Interviewer: The target is a type II toxin-antitoxin system RelE/ParE family toxin from Alphaproteobacteria: MRRRRLVIAPEAEADLVEIEEQLLRVASSRTTNAFLGRIFAFLGGLQTASERGHRRDDIRRRLRIIGFERRLTIAFAVHEDRVDILRVFRAGRDWEAEFDEG

The starting binder is a nanobody: EVQLVESGGGLVQPGGSLRLSCAASGYNIRFYPNGWYRQAPGKGREFVAAIGIGGNTDYADSVKGRFTISRDNSKNTVYLQMNSLRAEDTAVYYCAASRDDDEASAYWGQGTQVTVSS

Structure prediction before any mutation:
């Protein structure tokens, strides 16, 4: 099985920081860290099973979308030797509009 | 700016243990792969251990079973627990951070000396 490098784009990093901050307002540090731990483990799994989710080349070349625990939408791109995590959106967000804002 | 500061090195007898720390600032370690490398006098820098974004670990064959890489995201710190130390482990130990496996794009600390001697 092919293992690709995993790169978290600066925009996705900011998305994850925002998610953490929002969770800390309503949950303990322990609960928040556990959820983030599951997110990062899931992202790591994309290194070996990269061609998952739904292709949305109609929006952006190489774009794929996958849901996580029905709480997040993860936008990522698959290249020959790497997977780029482009954005992490909360469920219910109009994420398609975010890609047109540039 | 990104800074990596290693600590915890020192002189230890064969069979002993040390725990190295790498305190990071200017970035969040959980978004990057992090690793440890070492350089003995007169030799090139060699890979020791790495921890990936998803938490998977990898080790050089010479240290498997004796060294453990870990991190504490709340302290923004990467660790290397070194057990059953041998004279061959004597080196300056460097921590590194990169968005990928490419050492040329990595950020490096200043190093901490580990000396294993009677």
């Amino acid at each position: 099985m092919r293992r690709r490098r995993l790169v978290i784009a600066p925009e996705a990093e900011a998305d994850l920081v925002e998610i953490e901050e929002q969770l800390l307002r309503v949950a303990s540090s322990r609960t928040t860290n556990a959820f983030l731990g599951r997110i990062f483990a899931f992202l790591g799994g994309l290194q070996t099973a990269s061609e998952r989710g739904h292709r949305r080349d109609d929006i952006r070349r190489r774009l794929r979308i996958i849901g996580f625990e029905r709480r997040l939408t993860i936008a990522f791109a698959v290249h020959e030797d790497r997977v780029d995590i482009l954005r992490v959106f909360r469920a219910g967000r109009d994420w398609e509009a975010e890609f047109d804002e540039g | 700016e990104v800074q990596l500061v290693e600590s915890g090195g020192g002189l230890v007898q064969p069979g002993g243990s040390l725990r190295l720390s790498c305190a990071a600032s200017g970035y969040n370690i959980r978004f990057y792969p992090n690793g440890w490398y070492r350089q003995a006098p007169g030799k090139g820098r060699e890979f020791v251990a790495a921890i990936g974004i998803g938490g998977n670990t990898d080790y050089a064959d010479s240290v498997k079973g004796r060294f453990t890489i870990s991190r504490d995201n709340s302290k923004n710190t990467v660790y290397l627990q070194m057990n059953s130390l041998r004279a061959e482990d004597t080196a300056v130990y460097y921590c590194a951070a990169s968005r990928d496996d490419d050492e040329a794009s990595a950020y490096w600390g200043q190093g901490t000396q580990v000396t294993v001697s009677s």

How does it sit?

Designer: The structures and outcomes here are all computed predictions, not measurements. Numbering runs sequentially along each chain. In CDR1, binder F31 nestles among target I8, E13, L16, V17 and F40, while binder R30 rests on F40 and forms a salt bridge with E20. In CDR2, I53 lies against target L6, I8 and F40, and N56 hydrogen-bonds to target R3. In CDR3, R99 hydrogen-bonds to the backbone of target I8, and D100 touches target R5. This is the template, meaning the best design so far, against which a step is judged.

Interviewer: Is R to S at position 99 a favourable mutation for binding?

Designer: No, it is predicted to be unfavourable, with no reliable placement on the target. Serine is probably too short to reach the backbone of target I8 as arginine does.

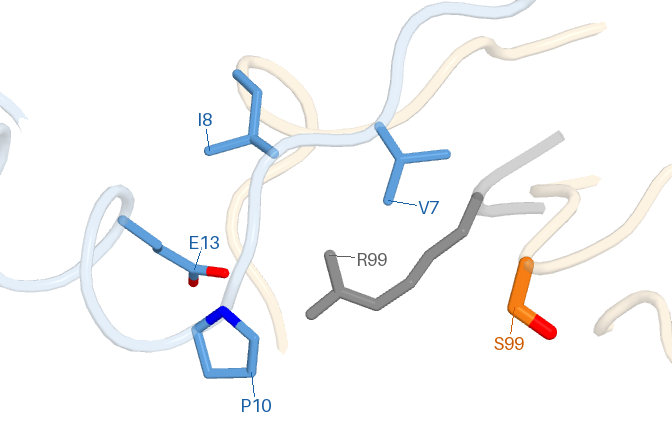
R to S at position 99, overlaid on the template's pose near target I8 and E13, with the old side chain gray, the new one orange and target residues blue. Here and below, any dashes link polar atoms that lie close in one sampled model; the text goes by what most predictions agree on, which may be fewer bonds.

Interviewer: How does F to W at position 31 affect the favourability of binding?

Designer: It goes down in the prediction, and the pose becomes uncertain. Phenylalanine fits between the target's strand residue I8 and helical L16, V17 and F40, where tryptophan may be too bulky.

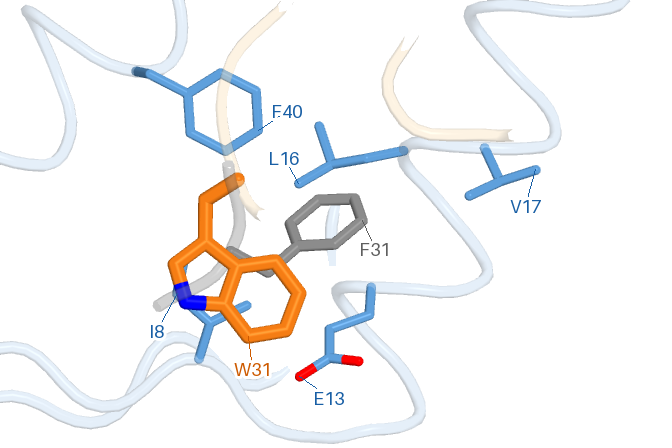
F to W at position 31, with target I8, L16, V17 and F40.

Interviewer: Is the variant with P to N at position 33 predicted to be the better binder?

Designer: Yes, far better, and it becomes the template. Proline makes no lasting contact, whereas asparagine hydrogen-bonds to the backbone of target L6, plausibly anchoring CDR1 to that strand. Binder I53 also gains contact with target V7, and binder R99 with P10. Binder N56 loses its hydrogen bond to target R3 but stays against it.

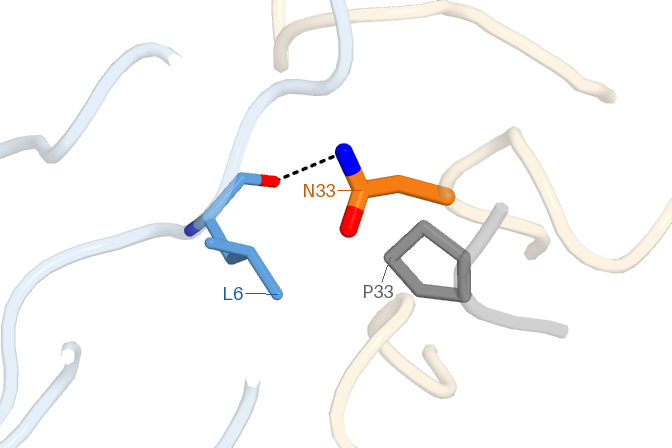
P to N at position 33, with target L6.

Interviewer: Does R to Y at position 99 enhance affinity, reduce it or leave it alone?

Designer: It sharply reduces predicted affinity, leaving no dependable pose. In this template, arginine bonds to the target's I8 backbone, leans on P10 and forms a salt bridge with E13. Tyrosine has no positive charge to offer that glutamate.

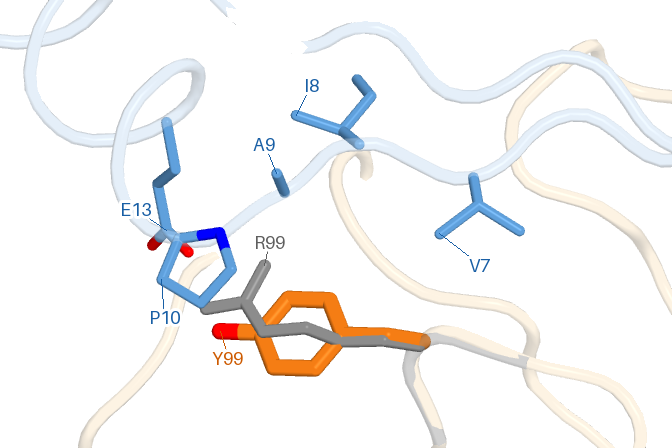
R to Y at position 99, overlaid on the template's pose near target I8, P10 and E13.

Interviewer: Is it favourable to combine I to N at position 53, G to R at position 54 and D to L at position 100?

Designer: No, the prediction is strongly unfavourable and the placement unclear. Asparagine puts a polar group against the target's hydrophobic L6, V7, I8 and F40. Arginine may crowd the spot where glycine brushes target L6, G44 and Q47. Binder D100 only grazes target V7 beforehand. No single mutation can be blamed.

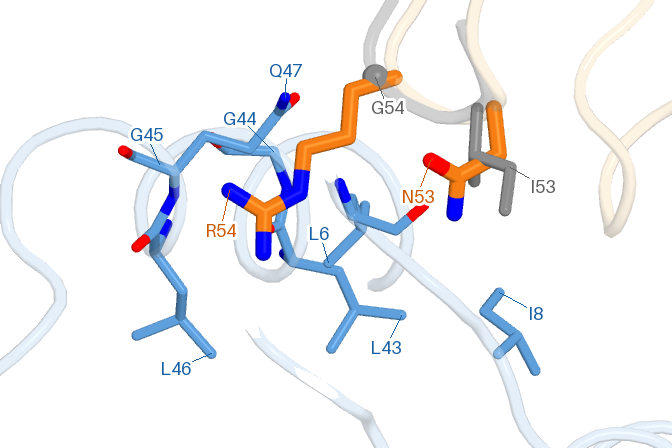
I to N at position 53 and G to R at position 54, overlaid on the template's pose near target L6, I8, G44 and Q47.

Interviewer: What does R to T at position 99 do to binding?

Designer: Its predicted favourability drops steeply, and the nanobody finds no settled position. Like serine, threonine is short and neutral, so it presumably cannot span target I8 and E13.

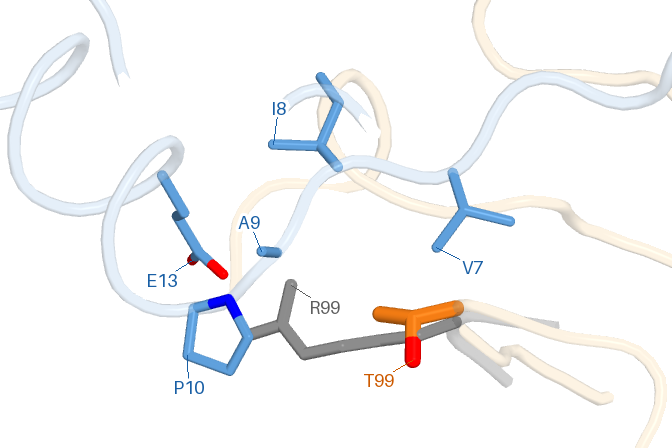
R to T at position 99, with target I8, P10 and E13.

Interviewer: Do R to N at position 30 and I to S at position 53 make a better binder?

Designer: No, it is predicted to be far worse, without a trustworthy pose. Both original side chains lie on target F40, and smaller polar replacements probably cover that hydrophobic surface poorly.

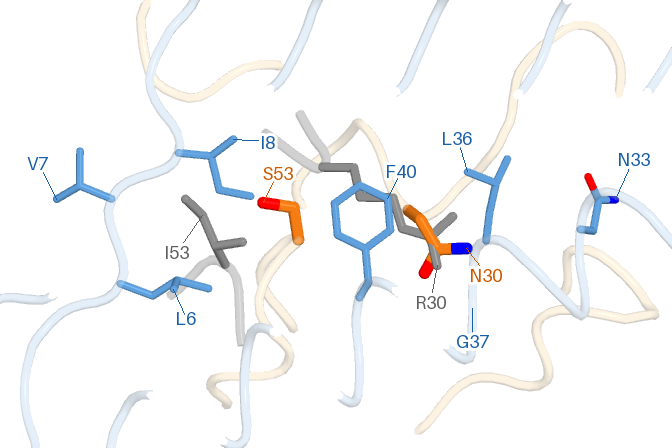
I to S at position 53 and R to N at position 30, with target L6, I8 and F40.

Interviewer: How would you categorise N to D at position 56 with D to Q at position 101?

Designer: Affinity-enhancing in the prediction, and both carry forward. Binder D56 stays against target R3, where a negative charge should be welcome, and adds a hydrogen bond to target Q47. Binder Q101 still touches target R5 but gives up the salt bridge. The contacts suggest position 56 supplies the gain, though neither mutation appears alone.

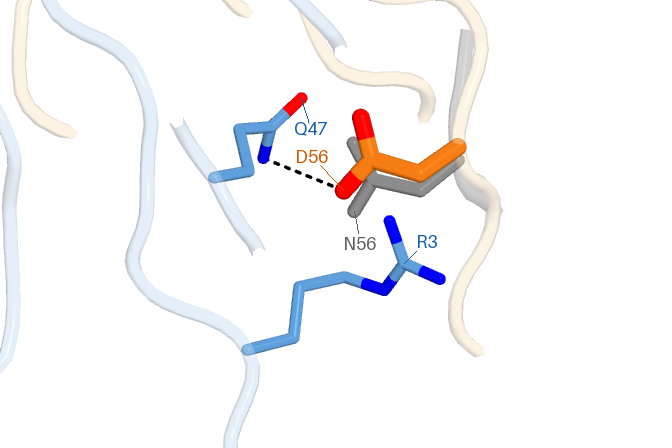
N to D at position 56, with target R3 and Q47.

Interviewer: Are F to H at position 31, D to Q at position 56 and R to M at position 99 favourable together?

Designer: No, they are predicted to be very unfavourable, and the docking is uncertain. Histidine brings polarity into a largely hydrophobic pocket, while the other mutations remove the charges facing target R3 and E13. Any of these could contribute.

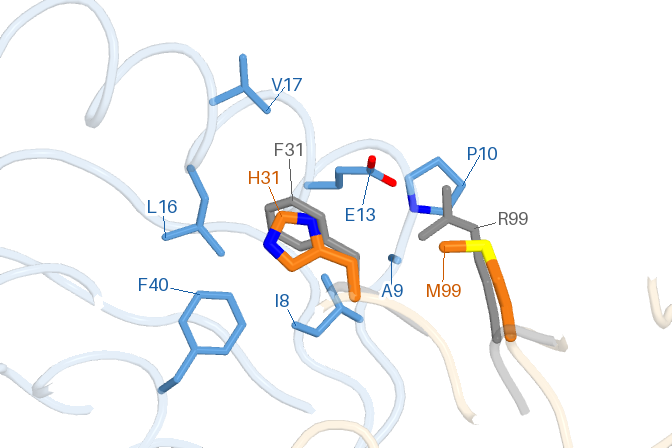
R to M at position 99 and F to H at position 31, overlaid on the template's pose near target I8, E13 and F40.

Interviewer: How does binding respond to F to M at position 31 plus R to L at position 99?

Designer: Its computed favourability falls a long way, and no clear pose emerges. Methionine is hydrophobic but lacks the flat ring that sits by target F40. Leucine's side chain can neither hydrogen-bond to target I8 nor pair with E13.

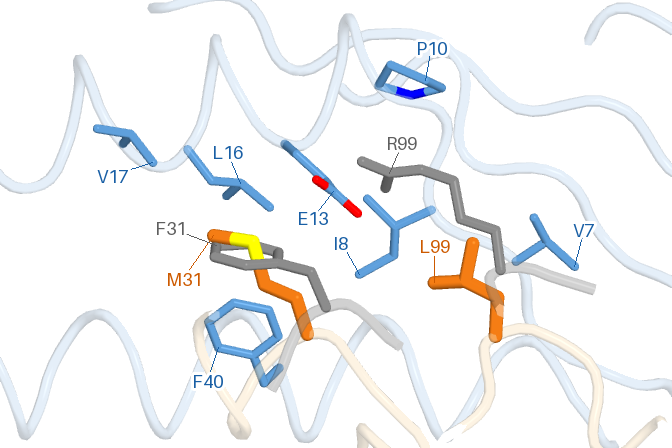
F to M at position 31 and R to L at position 99, with target I8, E13 and F40.

Interviewer: Does N to L at position 33 give the better binder?

Designer: No, it is predicted to be far worse. Leucine is about asparagine's size, but loses the hydrogen bond to the target's L6 backbone and keeps no stable contact. Together with the proline result, that points to the amide as the useful feature.

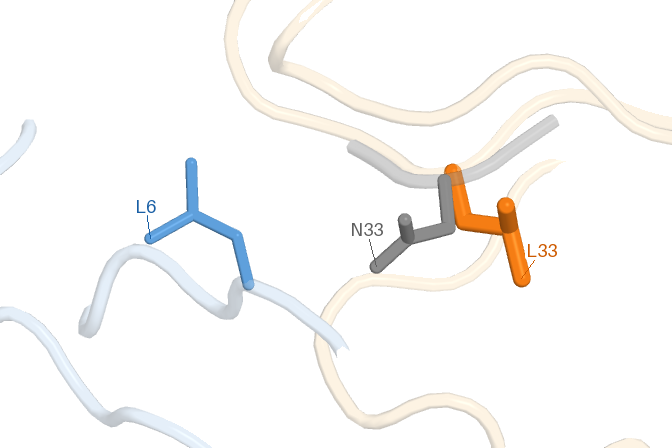
N to L at position 33, with target L6.

Interviewer: Where would you class R to W at position 30, N to Q at position 33 and R to I at position 99?

Designer: As strongly affinity-reducing in the prediction, with the placement unresolved. Tryptophan changes the shape against target F40, and glutamine's extra length may misplace the amide beside target L6. Losing binder R99 could be enough by itself, so the other mutations are hard to judge.

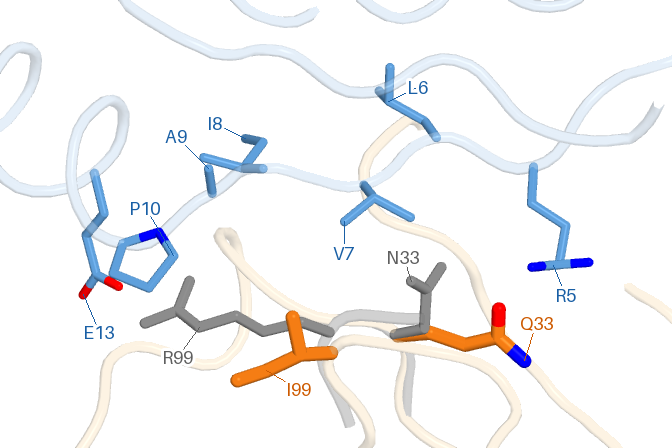
R to I at position 99 and N to Q at position 33, overlaid on the template's pose near target L6, I8 and E13.

Interviewer: Is binding favoured by D to E at position 56, R to H at position 99 and D to N at position 100?

Designer: No, it is predicted to suffer badly, and no convincing pose remains. Glutamate keeps the charge near target R3, and binder D100 bonds to target R5 through backbone, which asparagine could preserve. My main suspect is histidine, shorter than arginine and mostly uncharged.

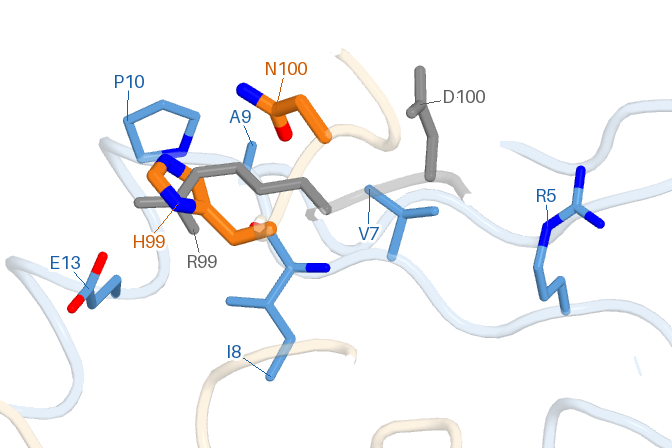
R to H at position 99 and D to N at position 100, with target R5, I8 and E13.

Interviewer: What happens to favourability with Y to G at position 32 and D to G at position 100?

Designer: It goes far down in the prediction. Binder Y32 only skims target E13, and G100 retains the backbone bond to target R5. Elsewhere, binder R30 regains its salt bridge with target E20, but binder N33 loses its bond to L6, and contacts with target V7 and P10 disappear. The glycines may loosen the loops that position those side chains.

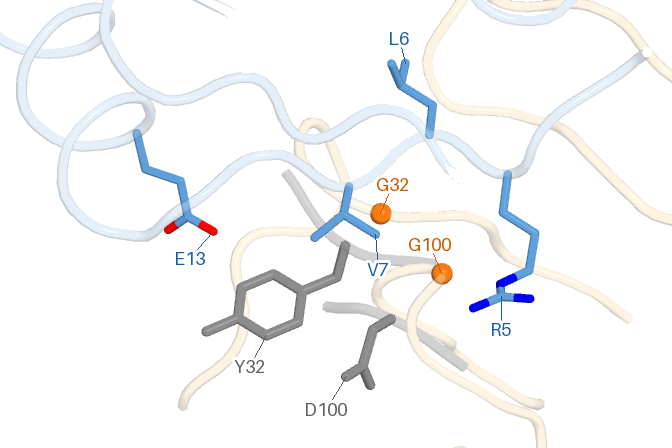
D to G at position 100 and Y to G at position 32, with target R5, L6, V7 and E13.

Interviewer: Is the binder better with I to V at position 53, G to A at position 54 and Q to G at position 101?

Designer: Yes, predicted better, and this becomes the template. Valine keeps target L6, I8 and F40 but lets go of V7. Alanine adds a light touch on target F40, while glycine withdraws most of the contact with target R5. The neighbouring CDR2 residues may fit more snugly, but the contacts do not clearly explain the gain.

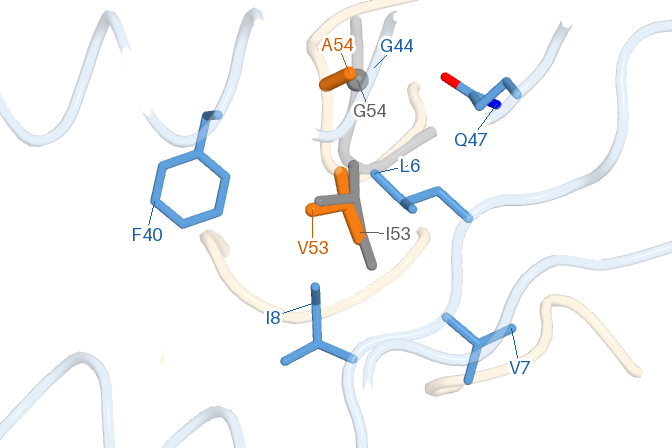
I to V at position 53 and G to A at position 54, with target L6, I8, F40 and G44.

Interviewer: Which category fits A to L at position 54?

Designer: Affinity-reducing, by a wide predicted margin. Leucine presses more fully on target L6, F40 and G44, yet binder D56 loses its hydrogen bond to target Q47. The extra bulk probably pushes CDR2 out of place.

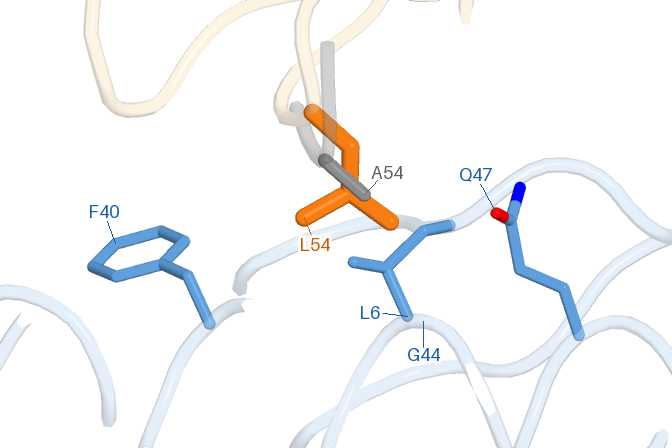
A to L at position 54, with target L6, F40, G44 and Q47.

Interviewer: Is the combination of N to Y at position 28, F to N at position 31 and G to Q at position 101 favourable?

Designer: No, it is predicted to be highly unfavourable, with no secure placement. Binder N28 and G101 only brush target E13 and R5 respectively, and an earlier template accommodates Q101. The likeliest cause is replacing the ring of binder F31 with a small polar group.

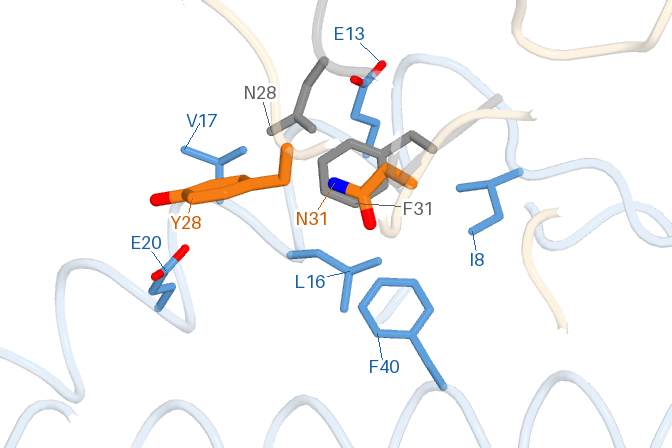
F to N at position 31 and N to Y at position 28, with target I8, E13, L16, V17 and F40.

Interviewer: How is binding affected by A to G at position 54, D to M at position 56 and D to N at position 100?

Designer: Its predicted favourability goes down. Glycine loses the touch on target F40. Methionine lies against target R3 and Q47 without aspartate's hydrogen bond. Asparagine keeps the backbone bond to target R5 but drops the contact with V7, and binder F31 slips off target I8. These losses may add up.

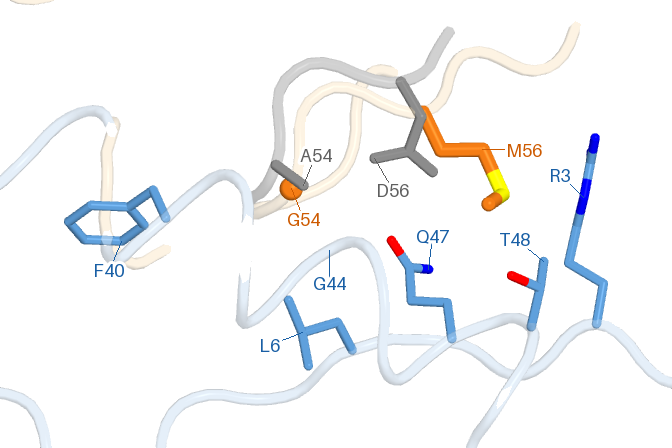
D to M at position 56 and A to G at position 54, with target R3, F40, G44 and Q47.

Interviewer: Which design comes out best?

Designer: The template carrying N33, V53, A54, D56 and G101: EVQLVESGGGLVQPGGSLRLSCAASGYNIRFYNNGWYRQAPGKGREFVAAIGVAGDTDYADSVKGRFTISRDNSKNTVYLQMNSLRAEDTAVYYCAASRDGDEASAYWGQGTQVTVSS

It is predicted to bind far better than the start, and its modelled interface is confident.

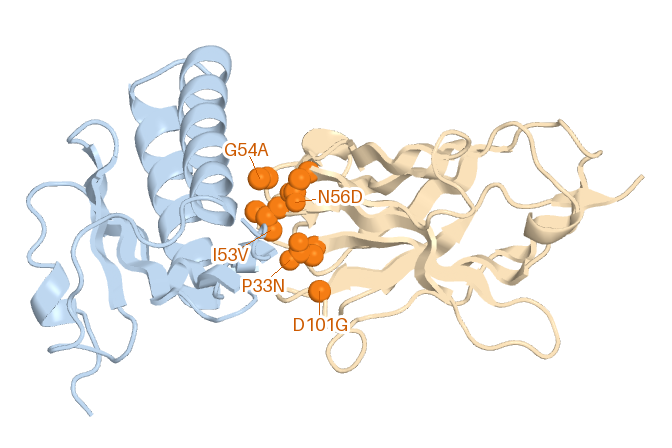
The final complex, with the target pale blue, the binder pale orange and side chains that differ from the start as orange spheres.

Interviewer: What does this target want from a binder?

Designer: The predictions favour hydrogen bonds along its strand and closely sized hydrophobic groups beside it. On the binder, that means asparagine at 33 for the target's L6 backbone, arginine at 99 for its I8 backbone and E13, and phenylalanine at 31 for the pocket around L16, V17 and F40. With less certainty, since these positions change only in combination, they favour a branched hydrophobic residue at 53, aspartate at 56 facing target Q47, and keeping R30, Y32 and D100. Position 54 should stay small, and 101 need not carry a charge.

They argue against replacing binder R99 or F31, losing the amide at 33, adding bulk at 54, putting polar groups at 53, or placing glycines at 32 and 100 together.